# Side-chain swaps in a minibinder against RsfS

The starting design is a 74-residue helical minibinder whose first three helices lie against ribosomal silencing factor RsfS from Natranaerobius. Its second helix rests on the target's strands, while the first and third meet a neighbouring loop. All structures and binding effects here are computed estimates that await experimental testing.

Target sequence: MQDSLQLAKNIAKKLDDKKGKDIVLLKVKDITLIADYFVIVTGTSTTHIQSLAENLISSLKEEDDFSPLHKEGLAEGNWILLDYDSVLVHIFLEDTREFYNLERLWGEAEEITL

Starting binder: MSVEEVPKRLRRIIVEEIKEAGLEDDYREILTQVAPVGSPEDLRDRKAAEPIVAEFRRLGFNRAADELEAVINQ

Predicted structure:
Amino acid sequence: MQDSLQLAKNIAKKLDDKKGKDIVLLKVKDITLIADYFVIVTGTSTTHIQSLAENLISSLKEEDDFSPLHKEGLAEGNWILLDYDSVLVHIFLEDTREFYNLERLWGEAEEITL
Amino acid sequence: MSVEEVPKRLRRIIVEEIKEAGLEDDYREILTQVAPVGSPEDLRDRKAAEPIVAEFRRLGFNRAADELEAVINQ
């Protein structure tokens, strides 16, 4: 079992490997009960963010036998959520990321340097 | 009796309540809105936890509220 920080960093690395943009890792474990970390990334198109999600799911399944508890937004391709229990992965189109602005909403969270 | 940590148990109850209510298409918004309710540290202090119980009830998470009430009244 991978600790939640190492899981979040592993996820960020995999998204970066697939050209995810503006990757932000937020430590939320001391300010909410629903997760330890958010990983937030921007893709360039609906197809790109769908590919980021699909590649991440396949990679974690193959390497760690770990599937997300919940997946949302794959078909719409605006905001994809992958729930890895202690880590919530948010994959956005740029305009959608700006609209929801989770970094401002969670402004008290420490940003972990990658 | 094997018991997972209170924060993880509450989270799982909330997820179950979302699914039972048929709100899976709103899951990502609900989780990010519930997150401002309180921290794991607040669950260890009755005064800090009581407002969280009230917020769970306001949001319709009555099973999560019941569970937290049971924990803080032990």

Each step modifies the reference, the best design so far. Residues belong to the binder unless marked as the target's.

## Step 1: R11->Y

R11, in helix 1, forms salt bridges with target D83 and D85, packs against target I34 and hydrogen-bonds to its backbone. With tyrosine here, the design is predicted to bind more weakly and is dropped. No reliable pose emerges, plausibly because a neutral ring cannot pair with the aspartates as arginine does.

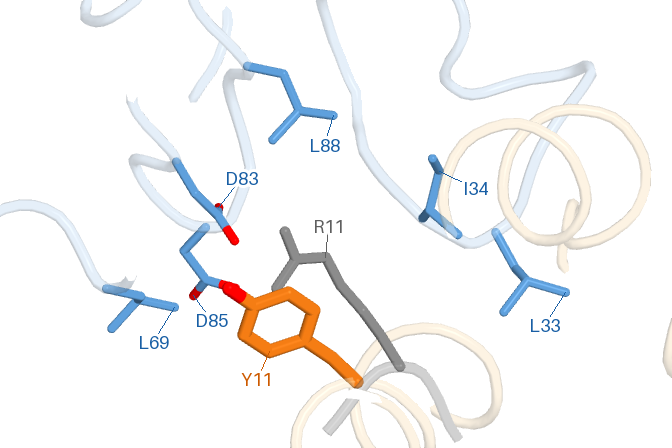
R11->Y overlaid on the reference pose near target I34, D83 and D85, with the old side chain gray, the new one orange and target residues blue. Here and below, any dashes link polar atoms that lie close in one sampled model; a bond that most other predictions lack is treated as absent in the text.

## Step 2: E24->P

E24, in the loop before helix 2, only grazes target H70 and E72. The modelled interface deteriorates, so the reference stays. The variant's placement is uncertain, and such slight contacts do not explain the loss, though proline may constrain the loop unfavourably.

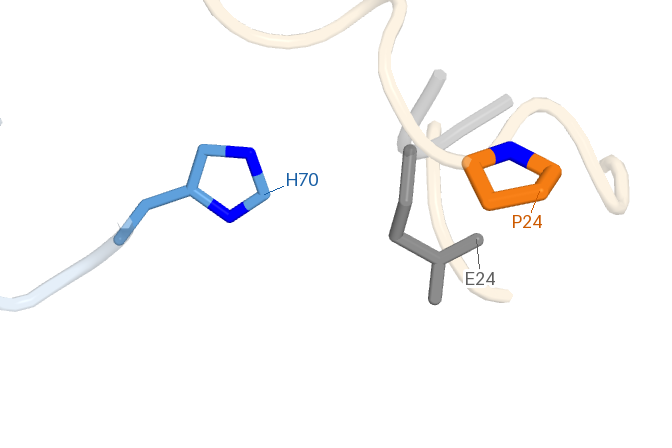
E24->P overlaid on the reference pose beside target H70.

## Step 3: R28->N + F56->S

R28, in helix 2, lies against target E72, W79 and L81, with a salt bridge to E72 and hydrogen bonds to E72 and the W79 backbone. F56, in helix 4, brushes target L33. The pair is predicted to bind much more weakly and is discarded. There is no dependable pose; asparagine lacks arginine's reach and charge, but losing phenylalanine could also loosen the binder's core.

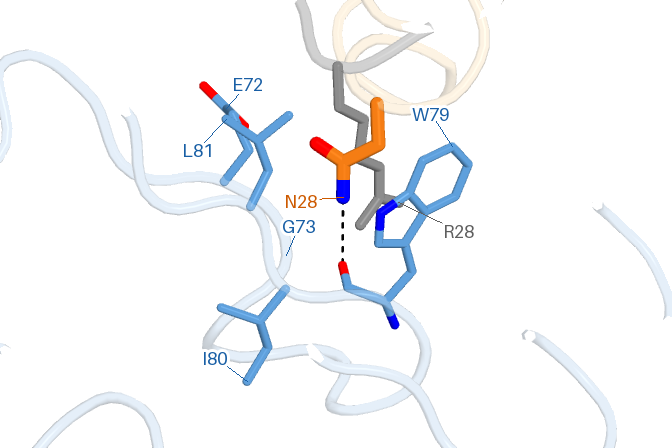
R28->N near target E72, W79 and L81.

## Step 4: R11->A

This swap trims the arginine that spans target I34, D83 and D85 to a methyl group. The modelled interface deteriorates sharply, and R11 stays. The binder no longer docks convincingly, which suggests that this side chain is an anchor.

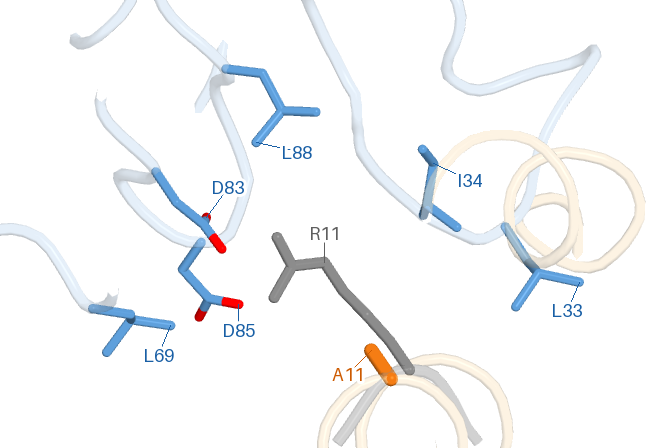
R11->A superimposed on the reference pose near target I34, D83 and D85.

## Step 5: L10->A + K19->R

In helix 1, L10 lightly touches target L33, and K19 target L69. The variant is predicted to bind more weakly and is set aside. Its pose is unresolved, and the faint original contacts offer no explanation.

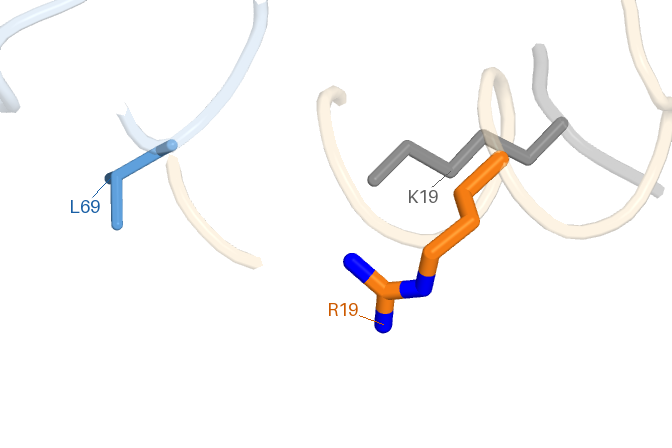
K19->R beside target L69.

## Step 6: R11->N + L31->E

R11 pairs with target D83 and D85, and both it and L31, in helix 2, rest on target I34. The modelled interface deteriorates greatly, and neither swap is kept. No trustworthy pose results. Removing a positive charge and adding a negative one near an acidic and hydrophobic patch could both contribute.

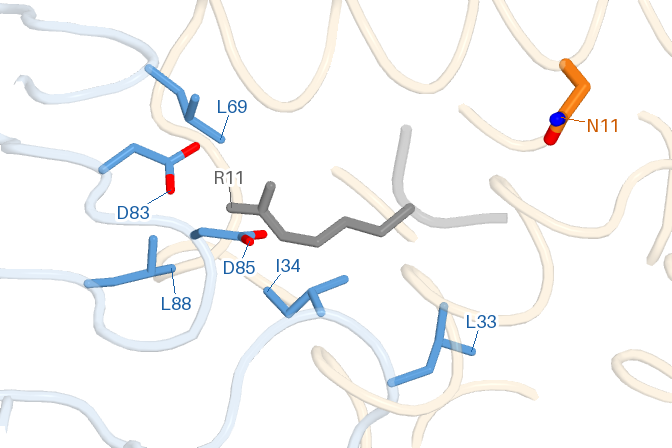
R11->N overlaid on the reference pose near target I34, D83 and D85.

## Step 7: R11->Y + Y27->N

Alongside R11 and its salt bridges, this step changes Y27 in helix 2, which covers target H70, L81 and D83 and hydrogen-bonds to D83. The design is predicted to bind more weakly, leaving the reference unchanged. Its position is poorly defined, as with R11->Y alone, so little can be inferred about Y27.

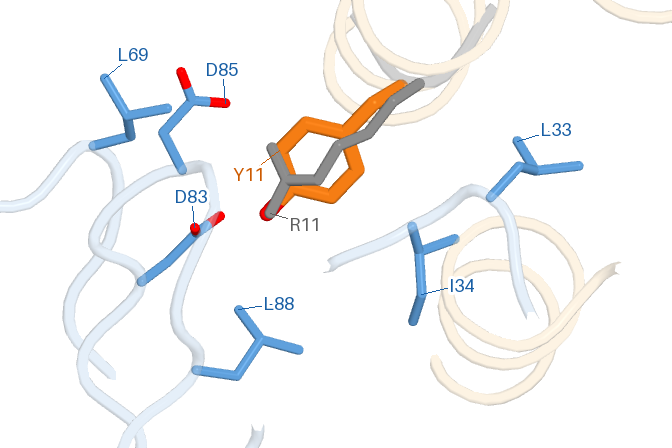
R11->Y superimposed on the reference pose near target I34, D83 and D85.

## Step 8: D25->S + R28->H

Loop residue D25 skims target E72, while R28 pairs with that glutamate and leans on target W79 and L81. The modelled interface deteriorates, and the pair is dropped. No clear pose forms; histidine, shorter and mostly neutral, is probably a poor substitute for arginine, although D25->S may share the blame.

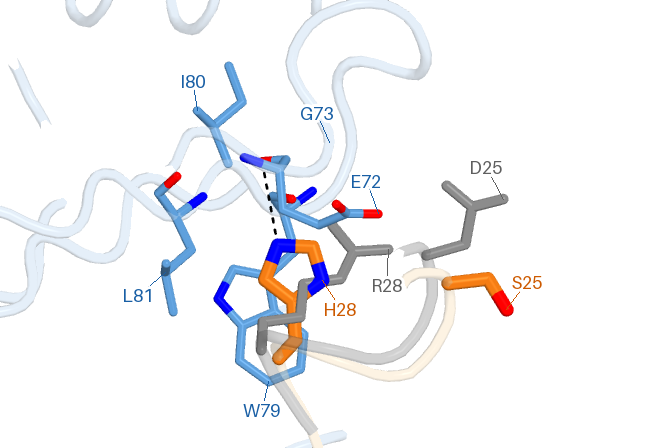
D25->S + R28->H with target E72, W79 and L81.

## Step 9: P7->Y

P7, early in helix 1, has only a glancing contact with target L33. Predicted binding is essentially unchanged, so the reference stands. Y7 packs against target L33 and G38 gains a backbone hydrogen bond with target T32, but P40 loses its hold on target L33. The gains and loss may cancel.

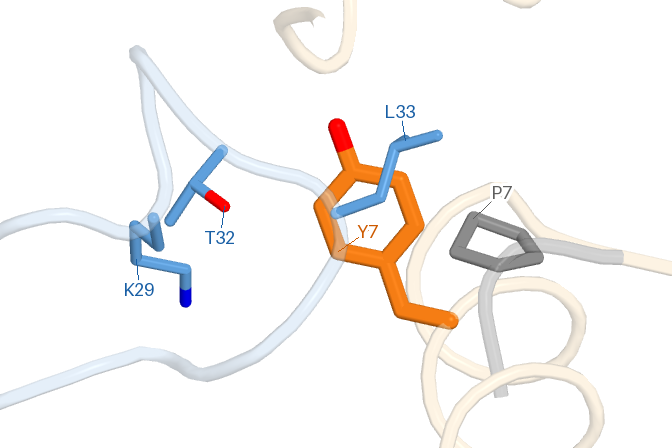
P7->Y near target K29, T32 and L33.

## Step 10: R28->I

Here the arginine contacting target E72, W79 and L81 is replaced on its own. The variant is predicted to bind more weakly and is not retained. It lacks a reliable pose, suggesting that a short, branched hydrocarbon cannot replace arginine's combination of packing and polar bonds.

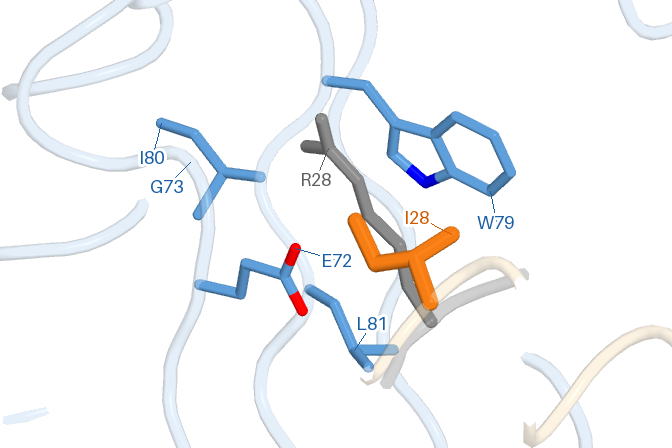
R28->I near target E72, W79 and L81.

## Step 11: R11->L + K19->F

Both swaps make helix 1 more hydrophobic, at R11 against target I34, D83 and D85, and at K19 on the edge of target L69. The modelled interface deteriorates, so both are discarded. Docking is uncertain. The result fits a need for charge at position 11, though K19->F is not tested separately.

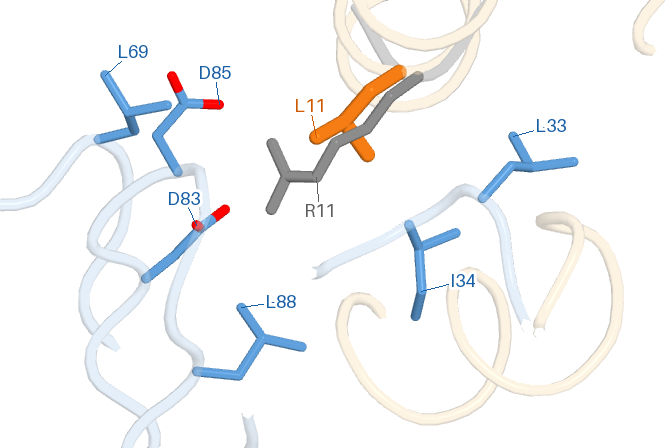
R11->L overlaid on the reference pose near target I34, D83 and D85.

## Step 12: R11->K + D26->N

R11 bridges target D83 and D85 beside I34, while loop residue D26 just reaches target E72. This design is predicted to bind more tightly and becomes the reference.

K11 keeps the salt bridge to target D83 and the packing on target I34, and hydrogen-bonds to the target backbone at I34 and D85. N26 remains peripheral. E24 gains a backbone hydrogen bond to target H70, while E29 leaves target W79. Lysine preserves the charge missing from the other replacements at position 11, and asparagine may ease repulsion from target E72; either swap could supply the gain.

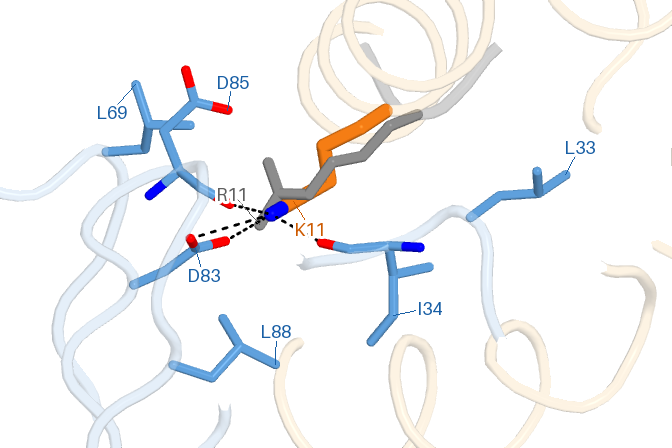
R11->K near target I34, D83 and D85.

## Step 13: Y27->A + R28->L

Y27 covers target H70, L81 and D83, and R28 lies on target W79 and L81, now with salt bridges to both target E72 and E76. The modelled interface deteriorates severely, and the reference is retained.

The pose shifts. A27 keeps only a backbone hydrogen bond to target E72, and L28 moves onto target H70, L81, D83 and L88, much of it tyrosine's former ground. E24 loses target H70 and L31 loses target L88. Leucine apparently fills the vacancy without restoring either side chain's polar bonds.

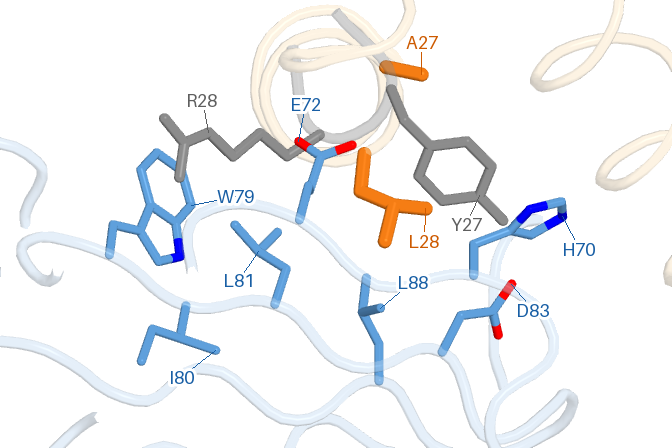
Y27->A + R28->L among target H70, E72, W79, L81 and D83.

## Step 14: P7->A + P36->Q

In the current reference, P7 rests on target L33, and P36, in helix 2, scarcely reaches target W106. The pair is predicted to bind much more tightly and is carried forward.

A7 maintains the contact with target L33, Q36 packs against target W106, and K11 adds contact with target L69. Glutamine's reach may help, as may removing prolines from helices. However, P7->Y made little difference earlier, and neither present swap is isolated.

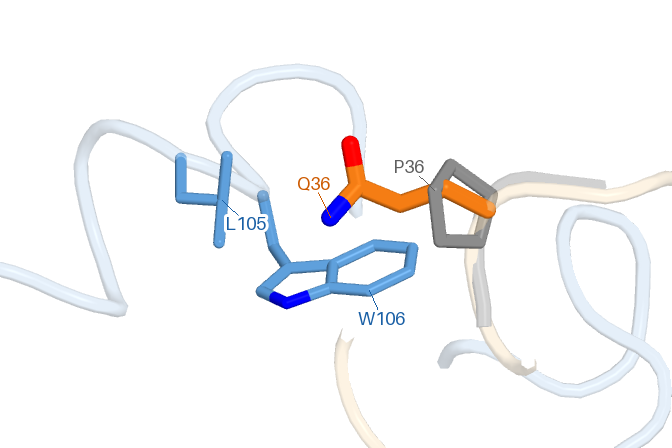
P36->Q beside target L105 and W106.

## Step 15: E4->Y

E4, near the start of helix 1, has no lasting contact with the target. With tyrosine, the modelled interface improves, and this design becomes the reference.

Y4 packs against target K29 and hydrogen-bonds to target D30. Elsewhere, K11 loses target L69, and E29 no longer sits close to the like-charged target E72. Tyrosine probably extends the interface, its ring suiting lysine's hydrocarbon stem and its hydroxyl suiting aspartate.

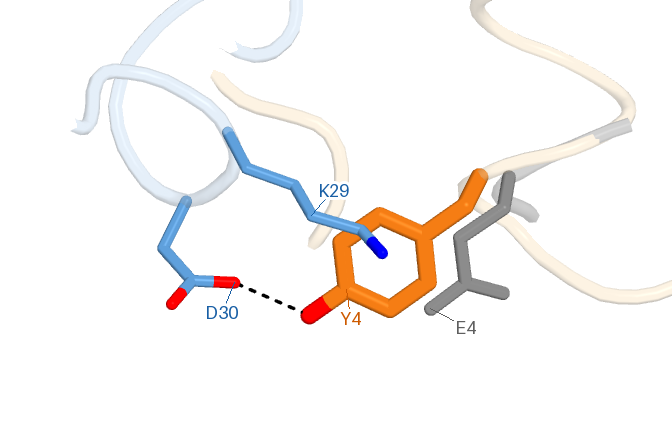
E4->Y beside target K29 and D30.

## Step 16: N26->K + L31->E

N26 grazes target E72, and L31 sits against target I34 and L88. The variant is predicted to bind far more weakly and is dropped.

K26 stays marginal, E31 still contacts target I34 and L88, and Y27 loses its packing on target D83. A carboxylate against hydrophobic side chains is the likelier cause, consistent with step 6, although L31->E is never tested alone.

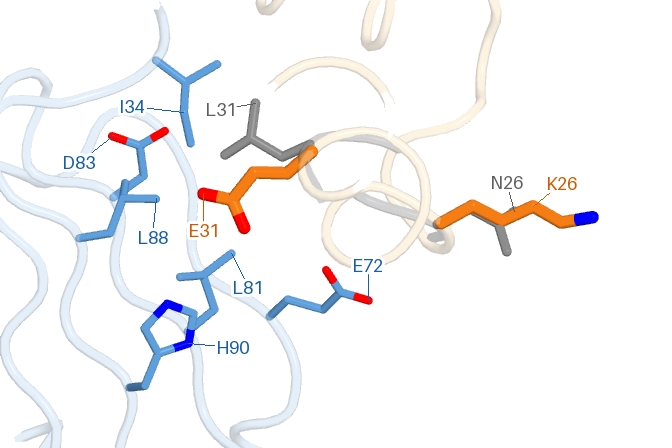
N26->K + L31->E with target I34, E72, D83 and L88.

## Step 17: D25->P + P40->G

D25 brushes target E72, while P40, in helix 3, nestles against target D30, T32 and L33. The modelled interface deteriorates markedly, so the reference holds.

P25 remains peripheral, and G40 trades the ring's packing for a backbone hydrogen bond with target I31. S39 loses target I31 and L43 loses target L33, which K11 now touches; Y4 moves from target D30 to target D36. Glycine probably loosens the fit along this target loop, though the new proline may also contribute.

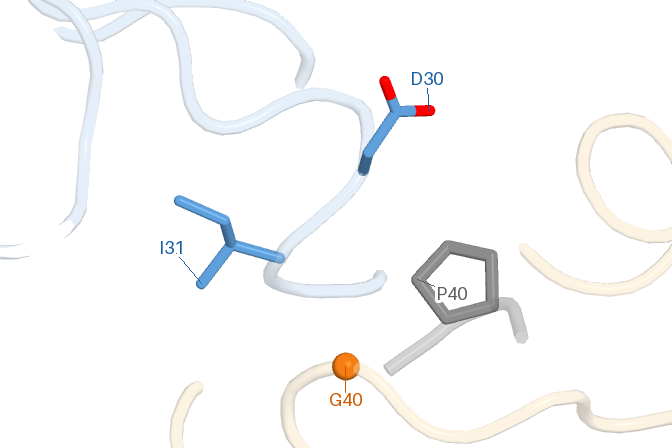
P40->G near target D30 and I31, with the previous binder overlaid on the new pose.

## The resulting design

The best design comes from step 15 and carries E4->Y + P7->A + R11->K + D26->N + P36->Q. It has a confidently modelled interface and is predicted to bind much more tightly than the start.

Final binder: MSVYEVAKRLKRIIVEEIKEAGLEDNYREILTQVAQVGSPEDLRDRKAAEPIVAEFRRLGFNRAADELEAVINQ

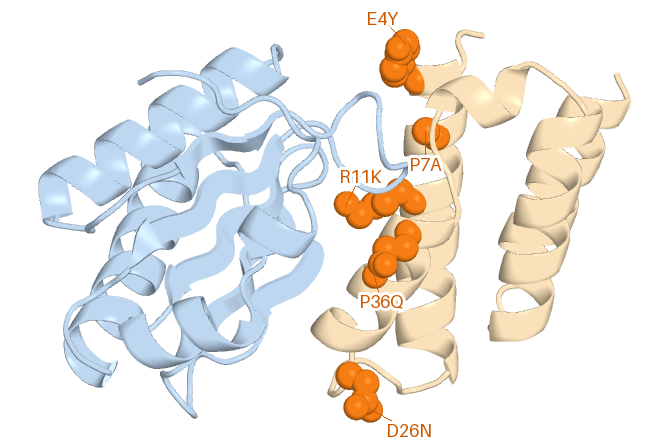
The final complex, with the target pale blue, the binder pale orange and side chains that differ from the start as orange spheres.

## What the target wants

The predictions favor long, positively charged side chains at two anchors: lysine or arginine at position 11, by target I34, D83 and D85, and arginine at position 28, across target E72, W79 and L81. In the final model, K8 and R12 also pair with target D85.

Between the anchors, the models favor keeping Y27 over target H70, L81 and D83, and hydrophobic L31 against target I34 and L88. At the margins they favor tyrosine at position 4 by target K29 and D30, proline at 40 against target D30, T32 and L33, and the combination of A7 on target L33 with Q36 on target W106. Support for positions 27, 31, 36 and 40 comes only from paired swaps.

The predictions argue against neutral replacements at either anchor and proline at 24 and, less certainly, against an acid at 31 or glycine at 40.